# Substitutions in a nanobody against cytochrome oxidase complex assembly protein 1

Target, cytochrome oxidase complex assembly protein 1 from Polyphaga (possibly a single domain): MGVSNMTLVRIGAIGGVATVTMGMLLKNKLNHNIKQTEYYKDALKTLRSHPGAVYLLGEPIKDLGIEVGNERDNFTKGNYAQYRVPLKGMKQRGTLYFWAERVDTQKEWIVNRMELEVAEYTDRRMLIKSVEVNKT

Starting nanobody, numbered sequentially along the chain: QVQLVESGGGLVQPGGSLRLSCVDSRSLSSNYIRNWYRQAPGKERELVAALLSENFTKYADSVKGRFTISRDNAKNTVYLQMRDLKPEDTAVYYCNLSSSPYSDDGPWGQGTQVTVSS

Co-folded model of the target and the binder:
């Protein structure tokens, strides 16, 4: 057998490893890009300075990998952005939900709403921030 | 120069109700946890209720279902509505602003006495 079943198995294994590796690199790239945005940094800064959030989660509060494949919950489209950010605090895990918008591409982003869900209370969310973005 | 002023304490019969008020004279407390503590004679001060955000509260087990913490932003006032009062609720009640319910270094009120006795 010139081309053996073992050769075919090896080709398939290499291909499988390459595919998984490429997927992980893309995920990491997309996470990095989102986490470098001004609205993401502002959201995390606001969360880490909120006393009720700090009380429930415990310091330090670590942001985890965003599920970028879930485009229902995680997207930026035009002048609107919304994200679901997994968190780990010293006391428990949680999820930050935030919404951001800007008036147009020339204006700064404003995080206009933030909600926190923690593992202890899965049936309700803590309101962290709620502001109105004026278009004038 | 935050000043906290409690009111609404008094003598009440078992099963009665009281509403305590705490006024924040400077309205600087948007980023602070609003707490009610109590201290009975010979006991350590204990957390009764905490308003962790406008829509998120925590209570001591001994008062769950009987006490409700709330606030009125227009009046810069925090309330503790106490229902079904029991003799063991007798204490001086304090309001406090803190970055944590267990912090002793935030502003405190002077306290208001609640006495539950027949």
């Amino acid at each position: 057998m010139g081309v053996s079943n073992m050769t075919l198995v090896r080709i398939g294994a290499i291909g499988g490893v390459a595919t998984v590796t490429m997927g992980m690199l893309l995920k990491n790239k997309l996470n990095h890009n989102i986490k470098q945005t001004e609205y993401y940094k502002d959201a995390l800064k606001t969360l880490r300075s909120h006393p009720g959030a700090v009380y429930l989660l415990g310091e330090p509060i670590k942001d985890l990998g965003i599920e970028v494949g879930n485009e229902r919950d995680n997207f930026t489209k035009g002048n609107y952005a919304q994200y679901r950010v997994p968190l780990k605090g010293m006391k428990q895990r949680g999820t930050l939900y935030f919404w951001a918008e800007r008036v147009d591409t020339q204006k700064e982003w404003i995080v206009n709403r933030m909600e926190l869900e923690v593992a202890e209370y899965t049936d309700r969310r803590m309101l962290i921030k709620s502001v109105e973005v004026n278009k004038t | 120069q935050v000043q906290l002023v409690e009111s609404g304490g008094g003598l009440v019969q078992p099963g009665g109700s009281l509403r305590l008020s705490c006024v924040d004279s400077r309205s600087l407390s948007s980023n602070y946890i609003r707490n009610w503590y109590r201290q009975a004679p010979g006991k350590e001060r204990e957390l009764v209720a905490a308003l962790l955000s406008e829509n998120f509260t925590k209570y001591a087990d001994s008062v769950k279902g009987r006490f409700t913490i709330s606030r009125d932003n227009a009046k810069n006032t925090v309330y503790l509505q106490m229902r079904d009062l029991k003799p063991e609720d007798t204490a001086v009640y304090y309001c406090n602003l803190s970055s944590s319910p267990y912090s002793d270094d935030g502003p405190w009120g002077q306290g208001t006495q609640v006495t539950v006795s027949s």

Every structure and outcome here is a model's prediction, not a laboratory measurement.

## Step 1: Positions 52 and 55

Two substitutions were made in the nanobody's CDR2 loop: leucine 52 to proline and asparagine 55 to tyrosine. Leu52 had rested against the target's Tyr55, Leu56 and Met126, while Asn55 had touched target Leu127 and hydrogen-bonded to the backbone of Arg125 and Leu127.

The variant was far less likely to bind, by the model, and had no reliable placement on the target. Proline may have distorted the loop, or tyrosine may have been too bulky for asparagine's hydrogen-bonding site.

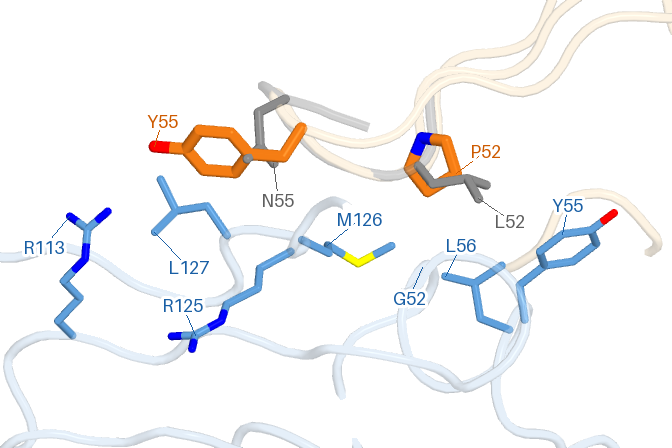
Leucine 52 to proline and asparagine 55 to tyrosine, overlaid on the parent's pose near target Tyr55, Met126 and Leu127, with old side chains gray, new ones orange and target residues blue. Only one of the repeated predictions is pictured each time, with dashes for its possible hydrogen bonds; some don't hold up in repeat predictions, and the text doesn't count them.

## Step 2: Positions 33 and 53

This step changed isoleucine 33 to asparagine in CDR1 and serine 53 to tyrosine in CDR2. Ile33 had covered the target's Pro51, Gly52 and Tyr55. Ser53 had sat against target Met126, hydrogen-bonding to the Leu127 backbone.

In silico, the pair underperformed badly, yielding no trustworthy complex. A polar amide probably suited the nonpolar helix surface poorly, and a ring may have crowded serine's site; either could have been responsible.

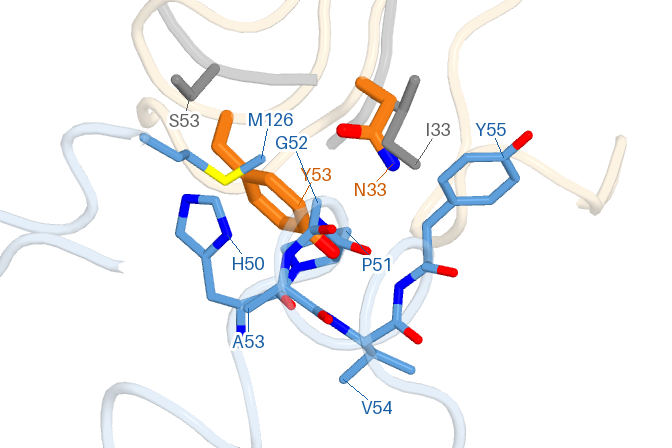
Isoleucine 33 to asparagine and serine 53 to tyrosine, overlaid on the parent's pose beside target Pro51, Tyr55 and Met126.

## Step 3: Positions 31 and 52

Here the substitutions were asparagine 31 to serine and leucine 52 to proline. Asn31, in CDR1, had only grazed target Pro51, whereas Leu52 had bridged the target's helix at Tyr55 and Leu56 and its strand at Met126.

The model judged binding far less likely and could not settle on an arrangement. Pro52, shared with step 1, was the natural suspect, though it was never tested alone.

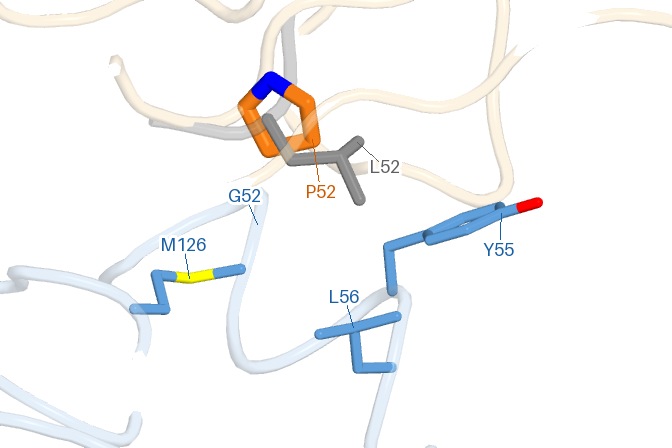
Leucine 52 to proline, overlaid on the parent's pose near target Tyr55, Leu56 and Met126.

## Step 4: Positions 53 and 101

The next variant combined serine 53 to phenylalanine with proline 101 to glutamate. Ser53 had bonded to the target's Leu127 backbone, and Pro101, in CDR3, had leaned on target Tyr55.

It fell far below the parent sequence in silico, with no dependable pose. As in step 2, a ring at position 53 may have lacked room, but trading rigid, nonpolar proline for a flexible acid could also have hurt.

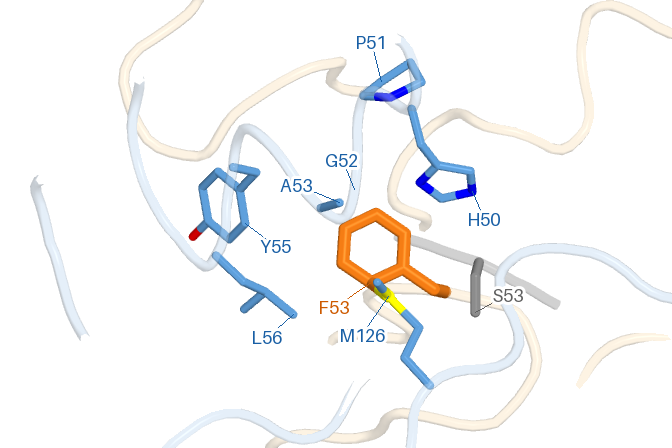
Serine 53 to phenylalanine, with target Pro51, Gly52, Leu56 and Met126.

## Step 5: Positions 52 and 98

This step paired leucine 52 to tyrosine with serine 98 to methionine. Leu52 had nestled among target Tyr55, Leu56 and Met126; Ser98, in CDR3, had just brushed target Pro51.

Predicted binding became far less likely, and the nanobody's position was uncertain. Tyrosine's flat, polar-tipped ring perhaps fitted leucine's space poorly, although Met98 may have contributed.

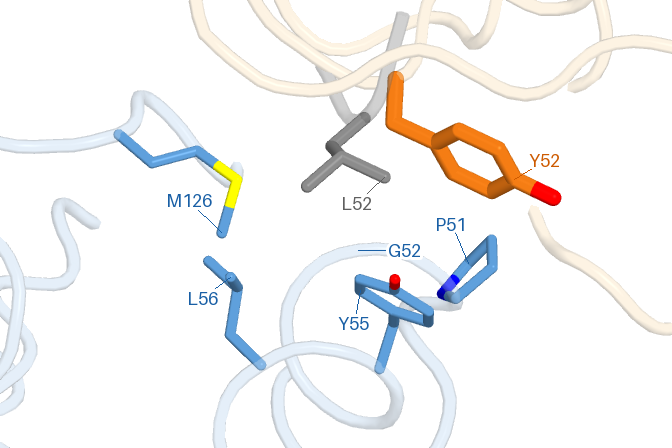
Leucine 52 to tyrosine, among target Tyr55, Leu56 and Met126.

## Step 6: Positions 57 and 98

The substitutions were threonine 57 to glutamine in CDR2 and serine 98 to arginine in CDR3. The old residues had made only glancing contact, Thr57 with target Arg124 and Ser98 with target Pro51.

This variant outperformed the parent sequence in silico and replaced it. Gln57 formed a backbone hydrogen bond with target Arg124, while Arg98 found no consistent partner. The new bond may have secured the edge of CDR2, but neither substitution was tested separately.

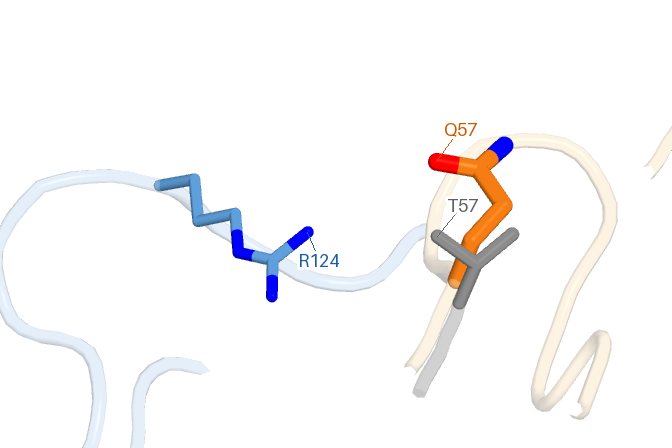
Threonine 57 to glutamine, next to target Arg124.

## Step 7: Position 102

A single CDR3 substitution changed tyrosine 102 to arginine. Tyr102 had lain against target Glu59 and hydrogen-bonded to its backbone.

By the model, the variant was more likely to bind, so Arg102 joined the parent sequence. It formed a salt bridge with Glu59. Arginine's long, positive side chain probably complemented this acidic loop residue better than neutral tyrosine had.

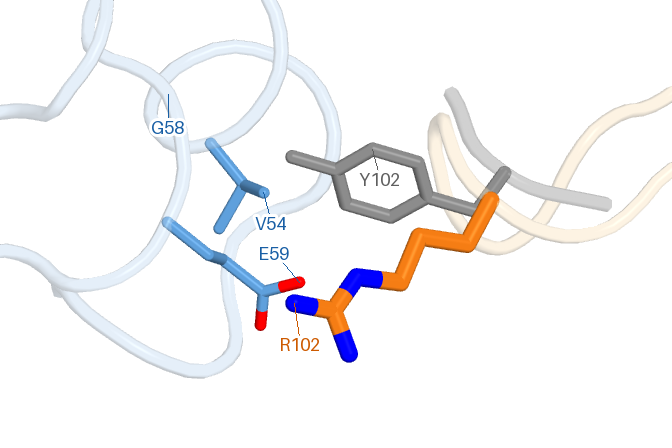
Tyrosine 102 to arginine, near target Val54, Gly58 and Glu59.

## Step 8: Positions 34 and 104

This step changed arginine 34 to tyrosine in CDR1 and aspartate 104 to glutamate in CDR3. Neither old residue had touched the target consistently.

The pair outperformed the parent sequence in silico, and both substitutions were kept. Neither new residue held a lasting contact, but others shifted. Nanobody Lys58 gained a hydrogen bond to target Tyr121, Pro101 moved from target Tyr55 to Ser49 and Pro51, and nanobody Glu54 left target Leu127. The benefit was presumably indirect, perhaps through loop shape.

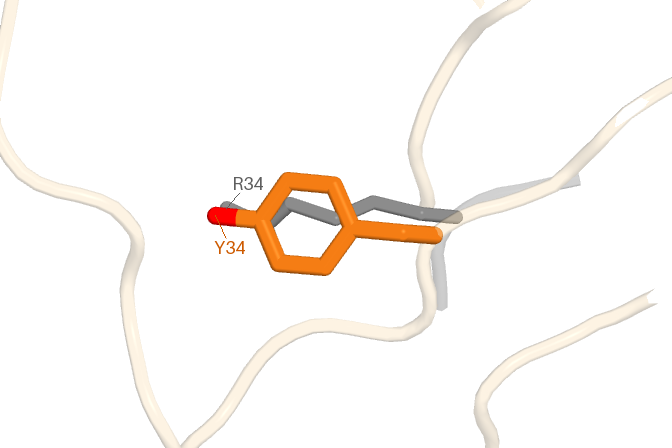
Arginine 34 to tyrosine, with no target residue near enough to draw.

## Step 9: Positions 32 and 52

Next came tyrosine 32 to histidine and leucine 52 to phenylalanine. Tyr32, in CDR1, had skimmed target Pro51, and Leu52 still met target Tyr55, Leu56 and Met126.

The result was far less likely to bind, by the model, and no convincing pose emerged. Phenylalanine preserved nonpolar character, hinting that shape also mattered at position 52, though His32 could have shared the blame.

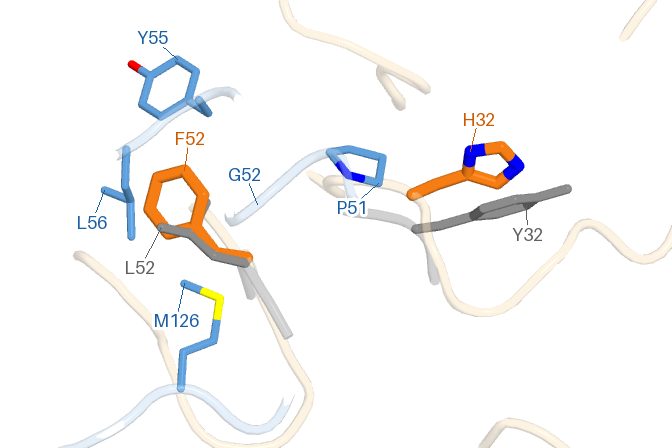
Leucine 52 to phenylalanine and tyrosine 32 to histidine, near target Pro51, Tyr55, Leu56 and Met126.

## Step 10: Position 100

The lone substitution was serine 100 to asparagine, in CDR3. Ser100 had made slight contact with target Pro51.

It underperformed the parent sequence by a wide margin in silico. Asn100 had no stable contact, neighboring Pro101 lost target Ser49, and Ser53 lost its hydrogen bond to the target's Leu127 backbone. The larger side chain may have shifted CDR3 and tilted the nanobody, so even a marginal contact position could matter.

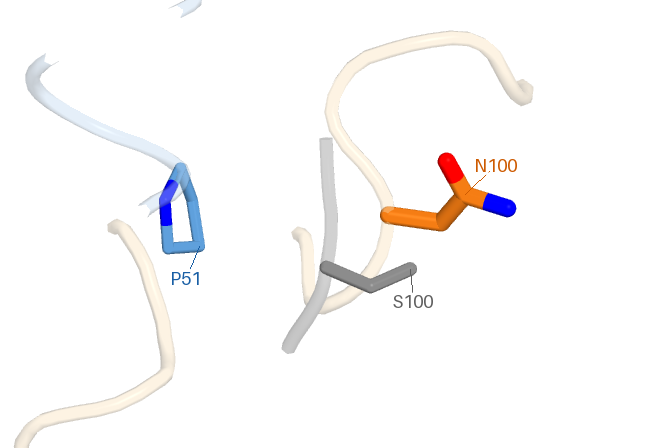
Serine 100 to asparagine, beside target Pro51.

## Step 11: Positions 55 and 58

Within CDR2, this step changed asparagine 55 to glutamate and lysine 58 to phenylalanine. Asn55 had bonded to the backbone of target Arg125 and Leu127. Lys58 had lain along target Tyr55 and hydrogen-bonded to Tyr121.

The model rated binding far less likely and gave no credible complex. Glutamate lacks asparagine's side-chain hydrogen-bond donor, and phenylalanine lacks lysine's, so either could have broken a polar attachment.

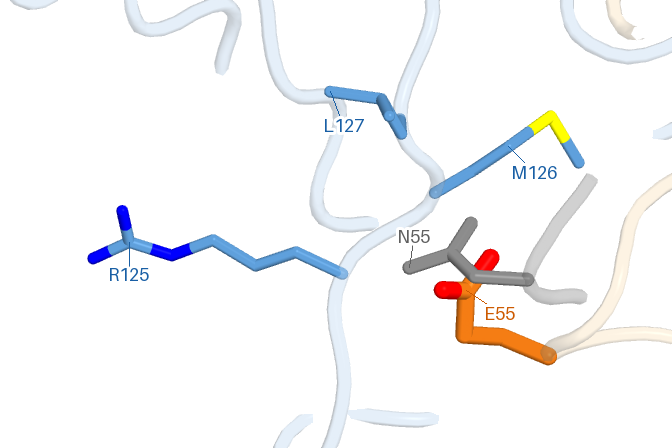
Asparagine 55 to glutamate, alongside target Arg125, Met126 and Leu127.

## Step 12: Position 52

This step made one substitution, leucine 52 to methionine, where the nanobody had contacted target Tyr55, Leu56 and Met126.

The variant underperformed in silico. Met52 kept target Tyr55 and Met126 but touched Gly52 instead of Leu56, and Lys58 lost its bond to target Tyr121. Despite similar size and nonpolar character, unbranched methionine apparently filled the site less well than leucine.

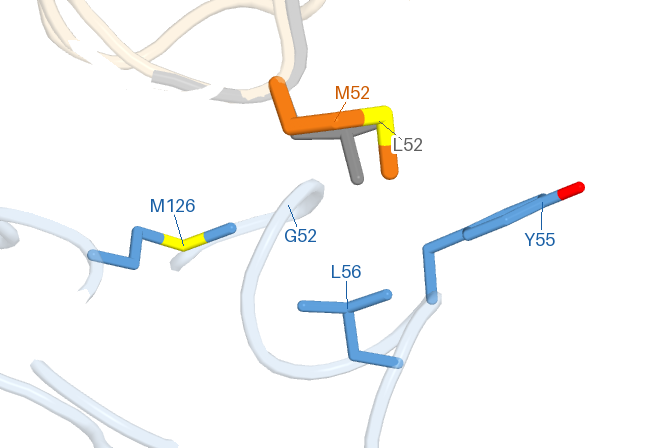
Leucine 52 to methionine, among target Gly52, Tyr55, Leu56 and Met126.

## Step 13: Positions 31 and 52

The substitutions were asparagine 31 to methionine and leucine 52 to tryptophan. Asn31 had lightly touched target His50, Pro51 and Ile128, while Leu52 had occupied its usual site between helix and strand.

Binding was far less likely, by the model, which could not place the variant reliably. Tryptophan was probably too large, consistent with the other aromatic variants at position 52, although each carried a second substitution.

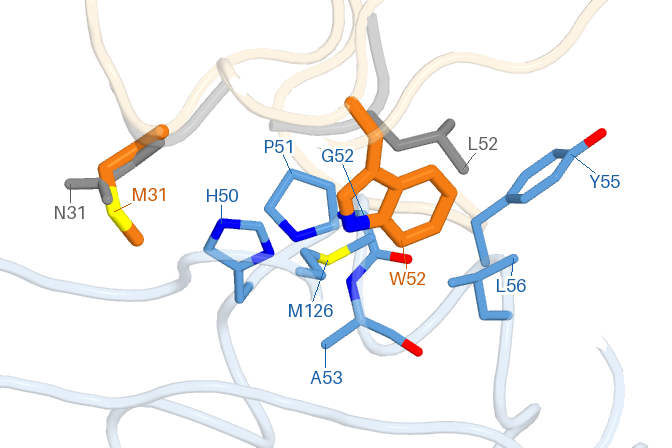
Asparagine 31 to methionine and leucine 52 to tryptophan, overlaid on the parent's pose near target His50, Pro51, Tyr55 and Met126.

## Step 14: Positions 56 and 102

This step joined phenylalanine 56 to leucine with arginine 102 to asparagine. Phe56, in CDR2, had spread across the target's Leu56, Tyr121, Arg124, Arg125 and Met126. Arg102 had paired with target Glu59.

The combination heavily underperformed in silico. The new leucine no longer reached target Leu56 or Arg125, and Asn102 offered Glu59 a hydrogen bond in place of the salt bridge. Ser53, Gln57 and Lys58 lost their hydrogen bonds, although Lys58 gained a salt bridge to target Glu120. Both reduced packing and lost charge plausibly contributed.

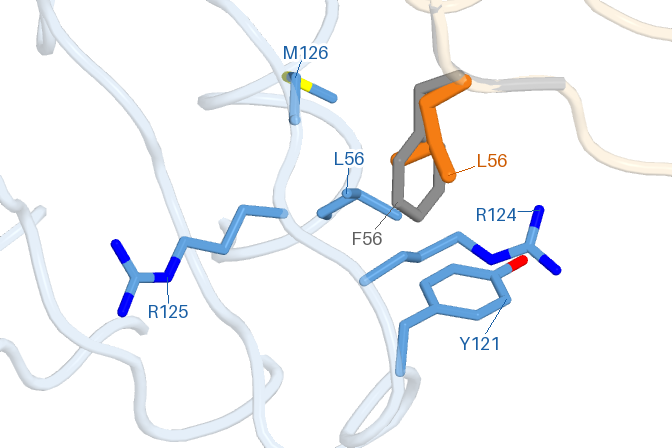
Phenylalanine 56 to leucine, with target Leu56, Tyr121, Arg124, Arg125 and Met126.

## Step 15: Position 56

Here phenylalanine 56 to leucine was tested alone, replacing the ring that had spanned target Leu56, Tyr121 and Arg124 through Met126.

By the model, it was less likely to bind than the parent sequence, though the drop was smaller than in step 14. Leucine again retained only target Tyr121, Arg124 and Met126. Nanobody Leu52 lost Met126, and Ser53 and Gln57 lost their hydrogen bonds, despite Lys58 pairing with target Glu120. The broad ring probably helped seat the whole loop, and the milder decline suggested that losing Arg102 had added to the previous step's damage.

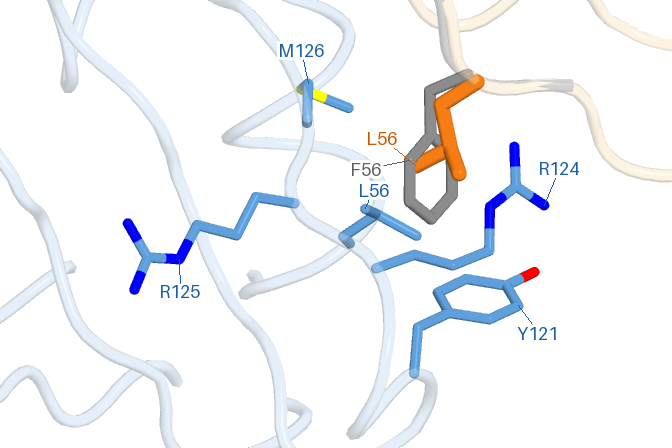
Phenylalanine 56 to leucine on its own, near target Leu56, Tyr121, Arg124 and Met126.

## What this target wants from a binder

The best design came from step 8: QVQLVESGGGLVQPGGSLRLSCVDSRSLSSNYIYNWYRQAPGKERELVAALLSENFQKYADSVKGRFTISRDNAKNTVYLQMRDLKPEDTAVYYCNLRSSPRSEDGPWGQGTQVTVSS

It carried arginine 34 to tyrosine, threonine 57 to glutamine, serine 98 to arginine, tyrosine 102 to arginine and aspartate 104 to glutamate. Its interface was predicted with confidence, and it far outperformed the starting nanobody in silico.

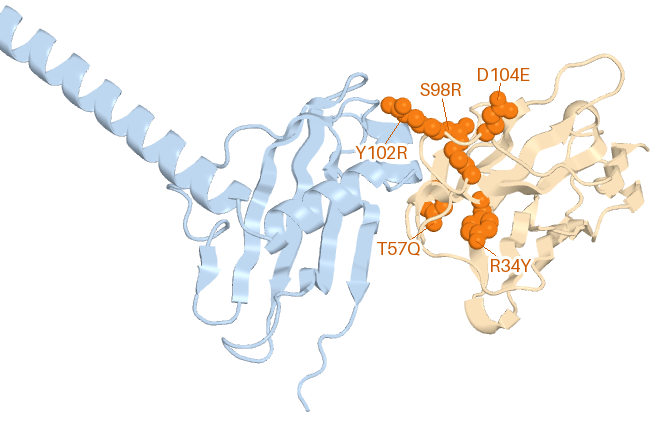
The whole final complex, with the target pale blue, the nanobody pale orange and side chains that differ from the start as orange spheres.

The predictions favored a closely fitted nonpolar core: branched Leu52 against target Tyr55, Leu56 and Met126, aromatic Phe56 reaching toward target Tyr121 and Arg124, and Ile33 on the target helix. Around it, small polar Ser53 and Asn55 bonded to the target backbone at Leu127 and Arg125, while Gln57 and Lys58 engaged target Arg124 and Tyr121. In CDR3, the model favored small Ser100 and positive Arg102 opposite target Glu59. Pro101 covered target Ser49, Pro51 and Val54, and Arg98 also rested on Pro51 in the final complex.

The clearest things to avoid, by the model, were methionine at nanobody position 52, leucine at 56, asparagine at 100 and loss of the charge at 102. Proline or aromatic rings at 52, rings at 53 and replacements at 33, 55, 58 and 101 were also disfavored, though only in paired substitutions.